Biochemist: The target is a heavy-metal-associated domain-containing protein from Larkinella, and its site mixes greasy side chains with glutamates, lysines and an arginine. How does a binder cover the former without stranding those charges away from water? We start from a 94-residue minibinder.

Target: MSPQQEKLQQDAAEVLEKRMPFLNKNKEHTISVEPDATHLTVTGLDYEEEVILKEILRKEYGYANLK

Starting binder: SKEIEKVVKEVIDYIEKNGLDYVIDAFGSKDALFDFLYDVIDIMAPKHSLKTLLKTIIDAIADAAEAADPGETDEQKGVAILANIIVSAIKLPN

Predicted structure:
């Protein structure tokens, strides 16, 4: 993985742990980041939960172009 | 925004007044829950009035609390309520 992919993955894991910790209760998530670091998916999240995660990453972590 | 903060306070007041403090415990703190609810409302505010978002979130809390299975722990119930807030707010028709 590129440094950009690793940073996005780490930031997404931080958002889940610190901003949406209830989503981690009794579950593990796999965060997959596309090679260009503009898209991610998270196993075990519904679409709506991914929407909130991505908006936090865009607005608060500076990932303005995250798809 | 001061208007969003007021709505979040109303949601948290509802939680505390209706014996749902385990929702706060599932998040770990009242301040963290405040920030989460603020984020949800702020994300959805361009699409919906704050009055509509308040009603939607309160209804999501009440519906999920009522739907709890007898074997669920308070932690499980709190998680289910928080998840239903997200789903209800995002799925709200324009």
């Amino acid at each position: 993985m590129s440094p950009q992919q690793e940073k996005l993955q780490q930031d997404a894991a931080e958002v889940l742990e610190k901003r949406m910790p209830f989503l981690n209760k009794n579950k593990e998530h796999t965060i997959s980041v596309e090679p260009d670091a503009t898209h991610l998916t998270v196993t075990g999240l519904d679409y709506e939960e991914e929407v909130i995660l991505k908006e936090i990453l865009r607005k608060e972590y500076g990932y303005a172009n995250l798809k | 925004s001061k208007e969003i903060e007021k709505v979040v306070k109303e949601v948290i007041d509802y939680i505390e007044k209706n014996g749902l403090d385990y929702v706060i415990d599932a998040f770990g703190s009242k301040d963290a829950l405040f920030d989460f609810l603020y984020d949800v409302i702020d994300i959805m505010a361009p699409k919906h009035s704050l009055k509509t978002l308040l009603k939607t979130i309160i209804d999501a809390i009440a519906d999920a609390a009522e739907a709890a299975d007898p074997g669920e722990t308070d932690e499980q119930k709190g998680v289910a309520i928080l998840a239903n807030i997200i789903v209800s707010a995002i799925k709200l028709p324009n």

Structural biologist: Each round makes substitutions in the template, meaning the best binder so far, and is judged against it. The structures and binding effects are all computed, not measured, and may be mistaken.

Biochemist: First come E75D and L82D. Binder Glu75 forms a salt bridge with target Lys25, and Leu82 rests on target Phe22. Does the pair help or hurt?

Structural biologist: It hurts badly in the prediction, which finds no reliable bound arrangement. The shorter Asp75 may struggle to reach the lysine, while Asp82 would put a charge against an aromatic ring. Either could be responsible.

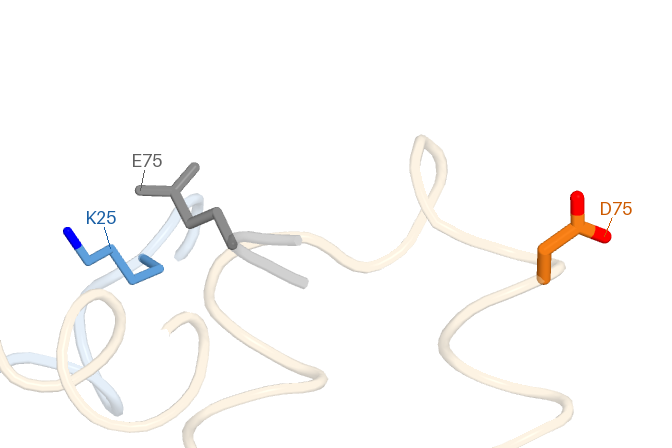
E75D overlaid on the template's pose near target Lys25, with the old side chain gray, the new one orange and target residues blue. These views use one predicted model apiece and draw its polar contacts as dashes; some don't hold up in repeat predictions, and the text doesn't count them.

Biochemist: Binder Ala83 only grazes target Phe22 and Glu49. In the model, does A83Q tighten or loosen the complex?

Structural biologist: It tightens the modelled complex and joins the template. Gln83 lies against Phe22 and hydrogen-bonds to Glu49, and binder Val87 gains contact with target Glu48. Glutamine's length and polar tip probably suit this boundary between greasy and charged surface.

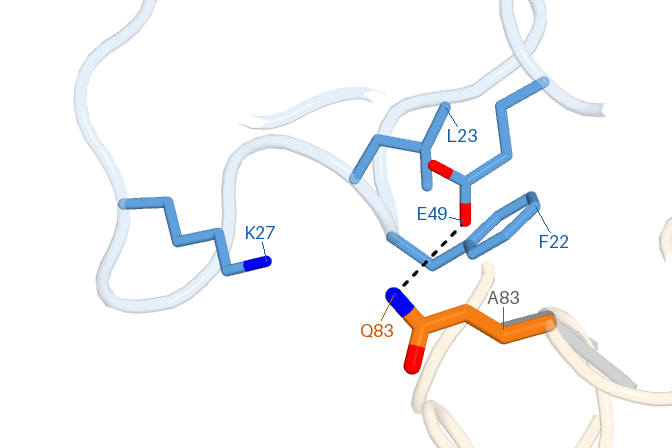
A83Q with target Phe22, Leu23, Lys27 and Glu49.

Biochemist: Binder Phe36 touches target Met20 and Phe22, while Lys91 pairs with target Glu48. Can I order F36L with K91G without worrying about losing binding?

Structural biologist: No, predicted binding drops sharply, and the binder's placement becomes uncertain. Leucine offers less surface, and glycine removes the salt bridge and may weaken the helix, but their effects can't be separated.

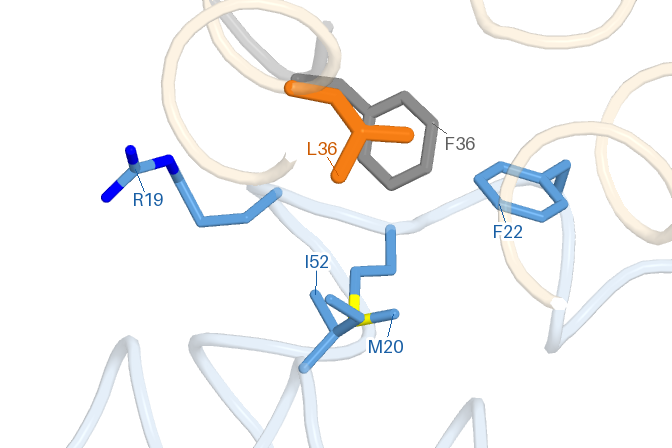
F36L overlaid on the template's pose, with target Arg19, Met20, Phe22 and Ile52.

Biochemist: Binder Ile90 sits against target Glu48, Val51 and Ile52. Claim: the I90F variant and the template bind about equally. True or false?

Structural biologist: False; the variant is predicted to bind worse. Phe90 keeps those partners and binder Ile86 reaches Ile52, but Gln83 leaves target Phe22, Val87 leaves Glu48, and Lys91 loses its salt bridge. The bulky ring may displace its neighbours.

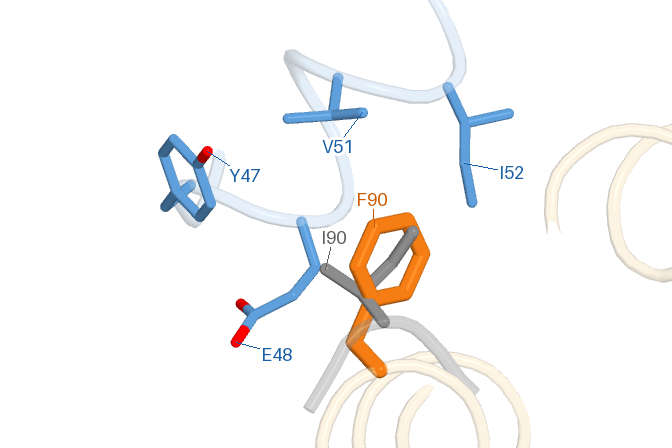
I90F with target Tyr47, Glu48, Val51 and Ile52.

Biochemist: K91T replaces the binder lysine that bridges to target Glu48. Help or hurt?

Structural biologist: Neither, by prediction, so the template stays. Thr91 still touches Glu48, and binder Val79 picks up contact with target Phe22. The salt bridge seems dispensable, perhaps because water competes for those charges.

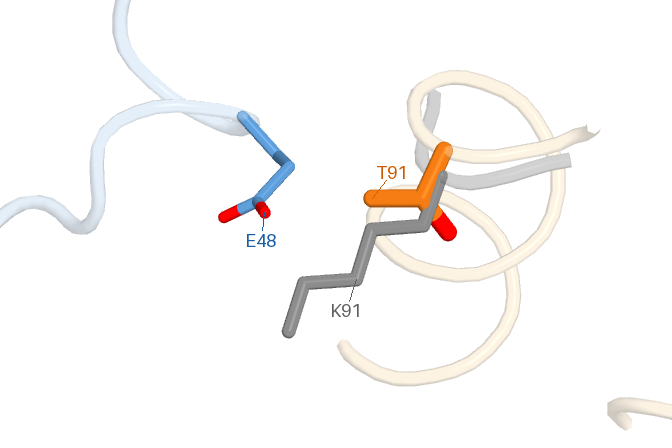
K91T with target Glu48.

Biochemist: Binder Ile86, on the fifth helix, contacts target Phe22, Glu48 and Glu49. Does I86H tighten or loosen the modelled complex?

Structural biologist: It loosens it greatly, leaving no convincing model of the bound state. A flat, polar imidazole probably fills this space poorly and costs more to take out of water.

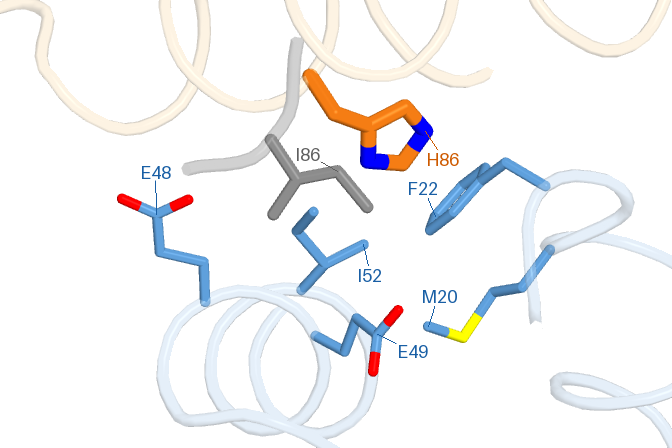
I86H with target Met20, Phe22, Glu48, Glu49 and Ile52.

Biochemist: Binder Phe27 covers target Arg19, Pro21 and Phe22, and Phe36 meets target Met20 and Phe22. Can I safely order F27V with F36D?

Structural biologist: No, binding is expected to fall steeply, and no dependable complex emerges. Two rings disappear and a charge arrives beside nonpolar surface, any of which could contribute.

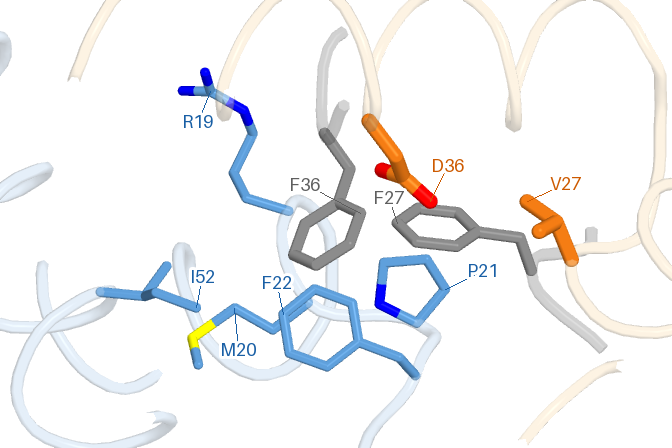
F27V and F36D with target Arg19, Met20, Pro21, Phe22 and Ile52.

Biochemist: On the binder's second helix, Ala26 just brushes target Phe22 and Lys25, beside that same Phe27. Claim: A26W with F27M leaves binding about equal. True or false?

Structural biologist: False; computed binding is worse. Trp26 lies against Phe22 and Lys25, and Met27 keeps target Pro21 and Phe22 but not Arg19. Binder Glu75 loses its packing against Lys25, and Val87 leaves target Glu48. Tryptophan may crowd Glu75, though this round isolates neither substitution.

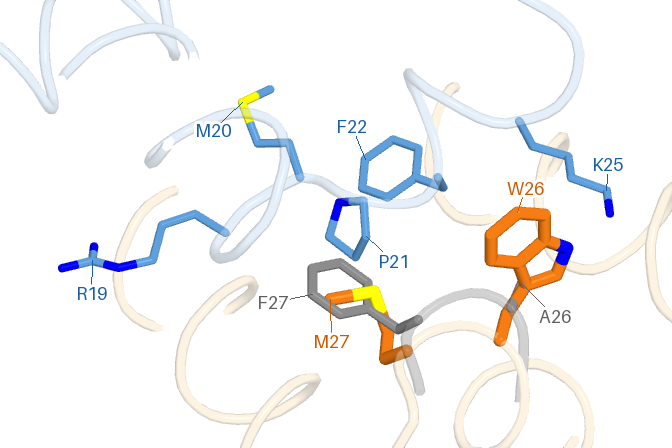
A26W and F27M with target Arg19, Met20, Pro21, Phe22 and Lys25.

Biochemist: Does I90K help or hurt, where the binder's isoleucine meets target Glu48, Val51 and Ile52?

Structural biologist: It is predicted to hurt severely, with no trustworthy placement. Although a glutamate is nearby, burying lysine's charge against valine and isoleucine probably costs more than pairing could repay.

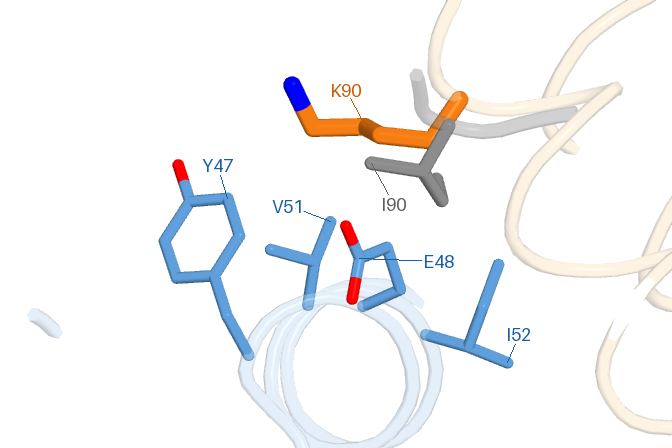
I90K with target Tyr47, Glu48, Val51 and Ile52.

Biochemist: Ile43, on the binder's third helix, leans on target Ile52 and Glu55. Does I43K tighten or loosen the complex?

Structural biologist: The modelled complex is far looser, and its geometry uncertain. Again, the likely need is nonpolar cover for Ile52, despite the neighbouring acid.

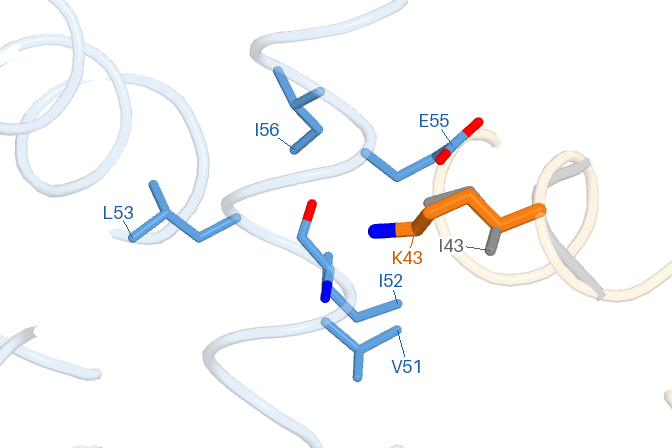
I43K overlaid on the template's pose, with target Val51, Ile52, Leu53, Glu55 and Ile56.

Biochemist: Binder Val40 scarcely reaches target Ile52, and Leu82 contacts target Phe22. Can I order V40I with L82R and keep binding?

Structural biologist: No, the prediction is a large loss, without a credible bound structure. I suspect arginine's charge beside Phe22 more than isoleucine's extra carbon, but the pair alone can't establish that.

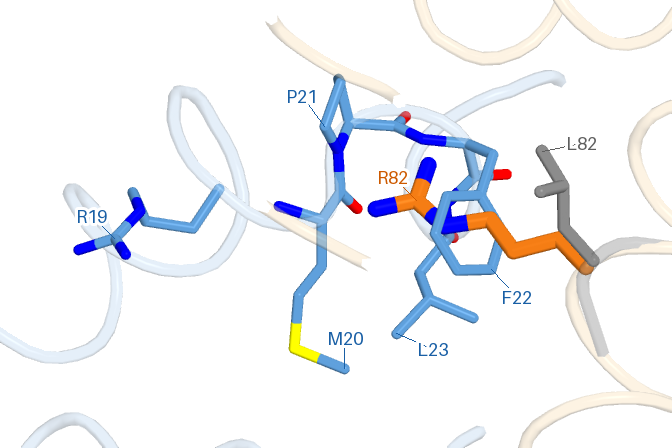
L82R overlaid on the template's pose, with target Arg19 through Leu23.

Biochemist: Then take V40I alone, at that marginal contact with target Ile52. Claim: it binds about as well as the template.

Structural biologist: True, as predicted binding is about equal, and the template keeps valine. Ile40 settles against Ile52 and binder Val79 meets target Phe22, without evident benefit. That points to L82R as the trouble in the previous round.

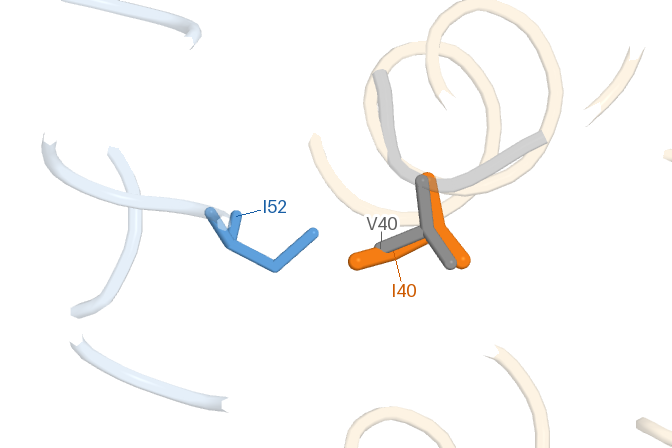
V40I with target Ile52.

Biochemist: Binder Ile90 touches target Glu48, Val51 and Ile52, and Lys91 bridges to Glu48. Do I90V and K91N together help or hurt?

Structural biologist: They help greatly in the prediction, and both enter the template. Val90 keeps the same partners, and Asn91 hydrogen-bonds to Glu48. Binder Val79 gains target Phe22, while Phe27 loses target Arg19. Shorter side chains may let the helix seat better, though neither substitution can take the credit alone.

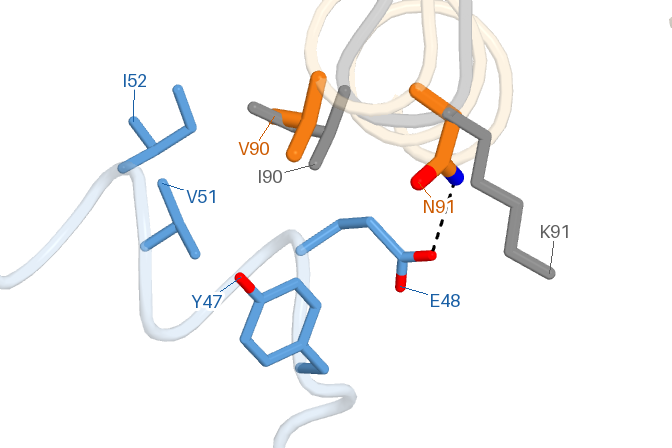
I90V and K91N with target Tyr47, Glu48, Val51 and Ile52.

Biochemist: Binder Phe36 and Gln83 both touch target Phe22, and Gln83 hydrogen-bonds to target Glu49. Do F36Y and Q83H tighten or loosen the complex?

Structural biologist: They loosen it greatly in the model. Tyr36 stays on Phe22, His83 leaves it but hydrogen-bonds to target Asp46 and Glu49, and binder Ile86 reaches target Ile52. These contacts don't readily explain so large a loss. A buried tyrosine hydroxyl or poorer cover of Phe22 might contribute.

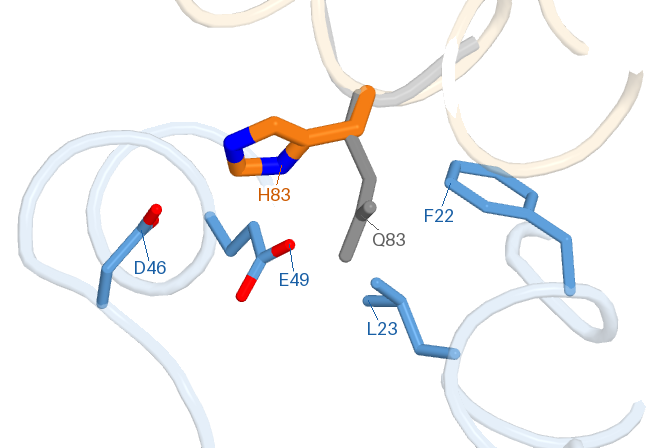
Q83H with target Phe22, Leu23, Asp46 and Glu49.

Biochemist: Can I order F36D with I43W without worry? Binder Phe36 rests on target Phe22, and Ile43 on target Ile52 and Glu55.

Structural biologist: No, expected binding plunges, and the binder can't be placed reliably. Aspartate may be too polar for its spot, tryptophan too large, or both.

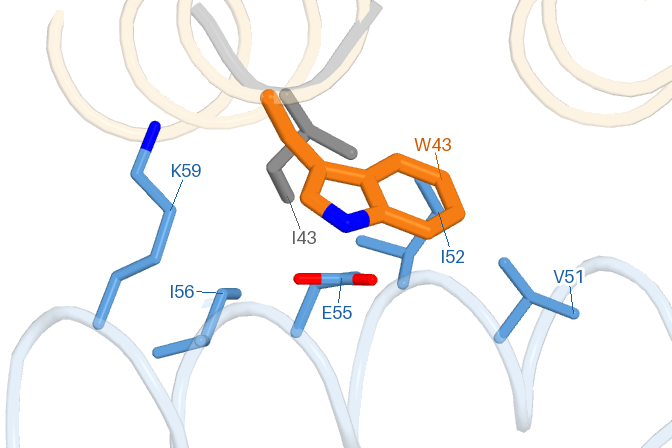
I43W overlaid on the template's pose, with target Val51, Ile52, Glu55, Ile56 and Lys59.

Biochemist: Binder Phe27 now contacts target Pro21 and Phe22. Claim: F27M alone and the template bind about equally. True or false?

Structural biologist: False; the variant is predicted to bind better and becomes the template. Met27 keeps both partners, and binder Ile86 gains target Ile52. Flexible methionine may ease the fit. Its earlier loss alongside A26W could reflect the tryptophan or the different template, in which Phe27 still touches target Arg19.

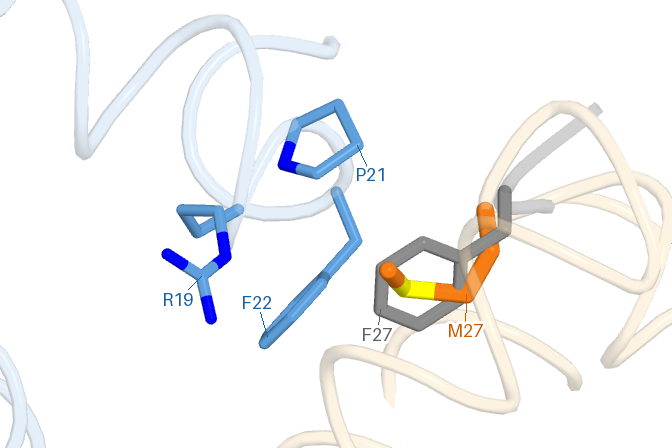
F27M with target Arg19, Pro21 and Phe22.

Biochemist: Binder Leu82 and Ile86 share target Phe22, and Ile86 also touches target Glu48, Glu49 and Ile52. Does L82V with I86Y help or hurt?

Structural biologist: It hurts predicted binding heavily, giving no well-defined complex. Valine could leave a gap and tyrosine could overfill its space, so the blame stays undivided.

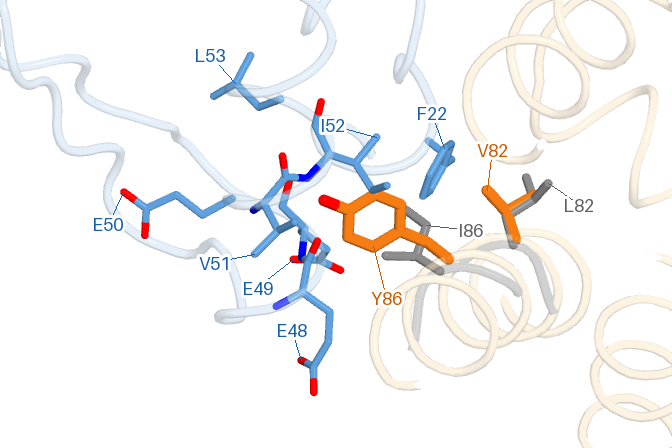
L82V and I86Y overlaid on the template's pose, with target Phe22 and Glu48 through Leu53.

Biochemist: Binder Glu75 lies along target Lys25 and pairs with its charge. Does E75Y tighten or loosen the complex?

Structural biologist: It loosens the modelled complex. Tyr75 still touches Lys25 but forms no salt bridge, suggesting that this charge pair does contribute.

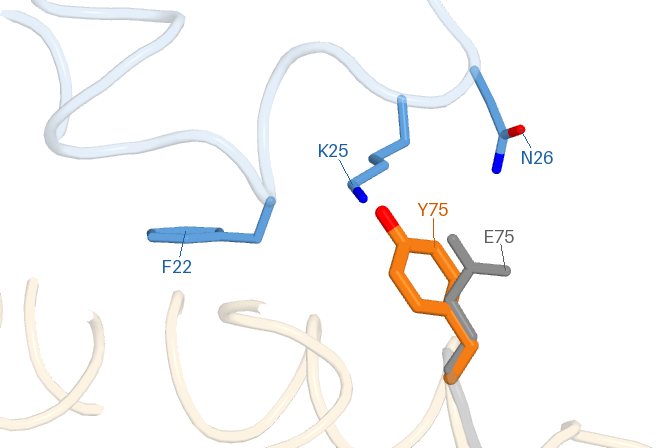
E75Y with target Phe22, Lys25 and Asn26.

Biochemist: Which design comes out best overall?

Structural biologist: The one carrying F27M, A83Q, I90V and K91N. It is predicted to bind far better than the start, with a confidently modelled interface.

Final binder: SKEIEKVVKEVIDYIEKNGLDYVIDAMGSKDALFDFLYDVIDIMAPKHSLKTLLKTIIDAIADAAEAADPGETDEQKGVAILQNIIVSAVNLPN

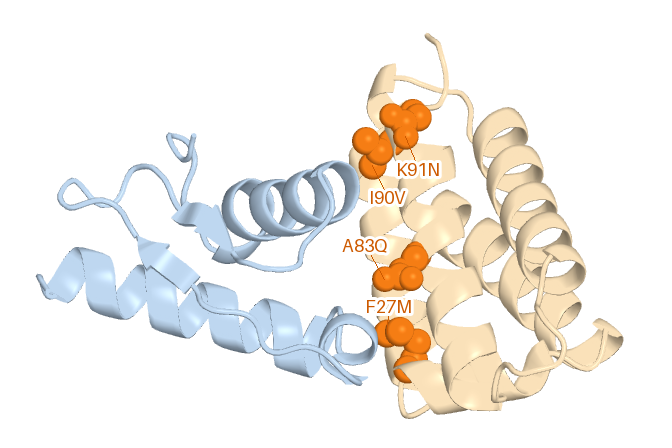
The final complex, with the target pale blue, the binder pale orange and side chains that differ from the start as orange spheres.

Biochemist: So what does this target want from a binder?

Structural biologist: The predictions favor snug nonpolar cover of two patches. Binder Met27, Phe36, Val79 and Leu82 surround target Phe22, binder Ile43 and Val90 cover target Ile52, and binder Ile86 spans both.

Around those patches they favor polar partners: binder Gln83 for target Glu49, and binder Glu75 for target Lys25. Binder position 91 needs no positive charge to face target Glu48, and asparagine does well there alongside Val90. Binder Asp39 also pairs with target Arg19, and Asp42 makes a backbone hydrogen bond with target Lys59, though no round tests either.

The predictions disfavor lysine at binder positions 43 and 90 despite the nearby glutamates, histidine at 86, a bulky ring at 90 and tyrosine at 75. Charges at 36 and 82 also look risky, though that evidence comes from paired substitutions.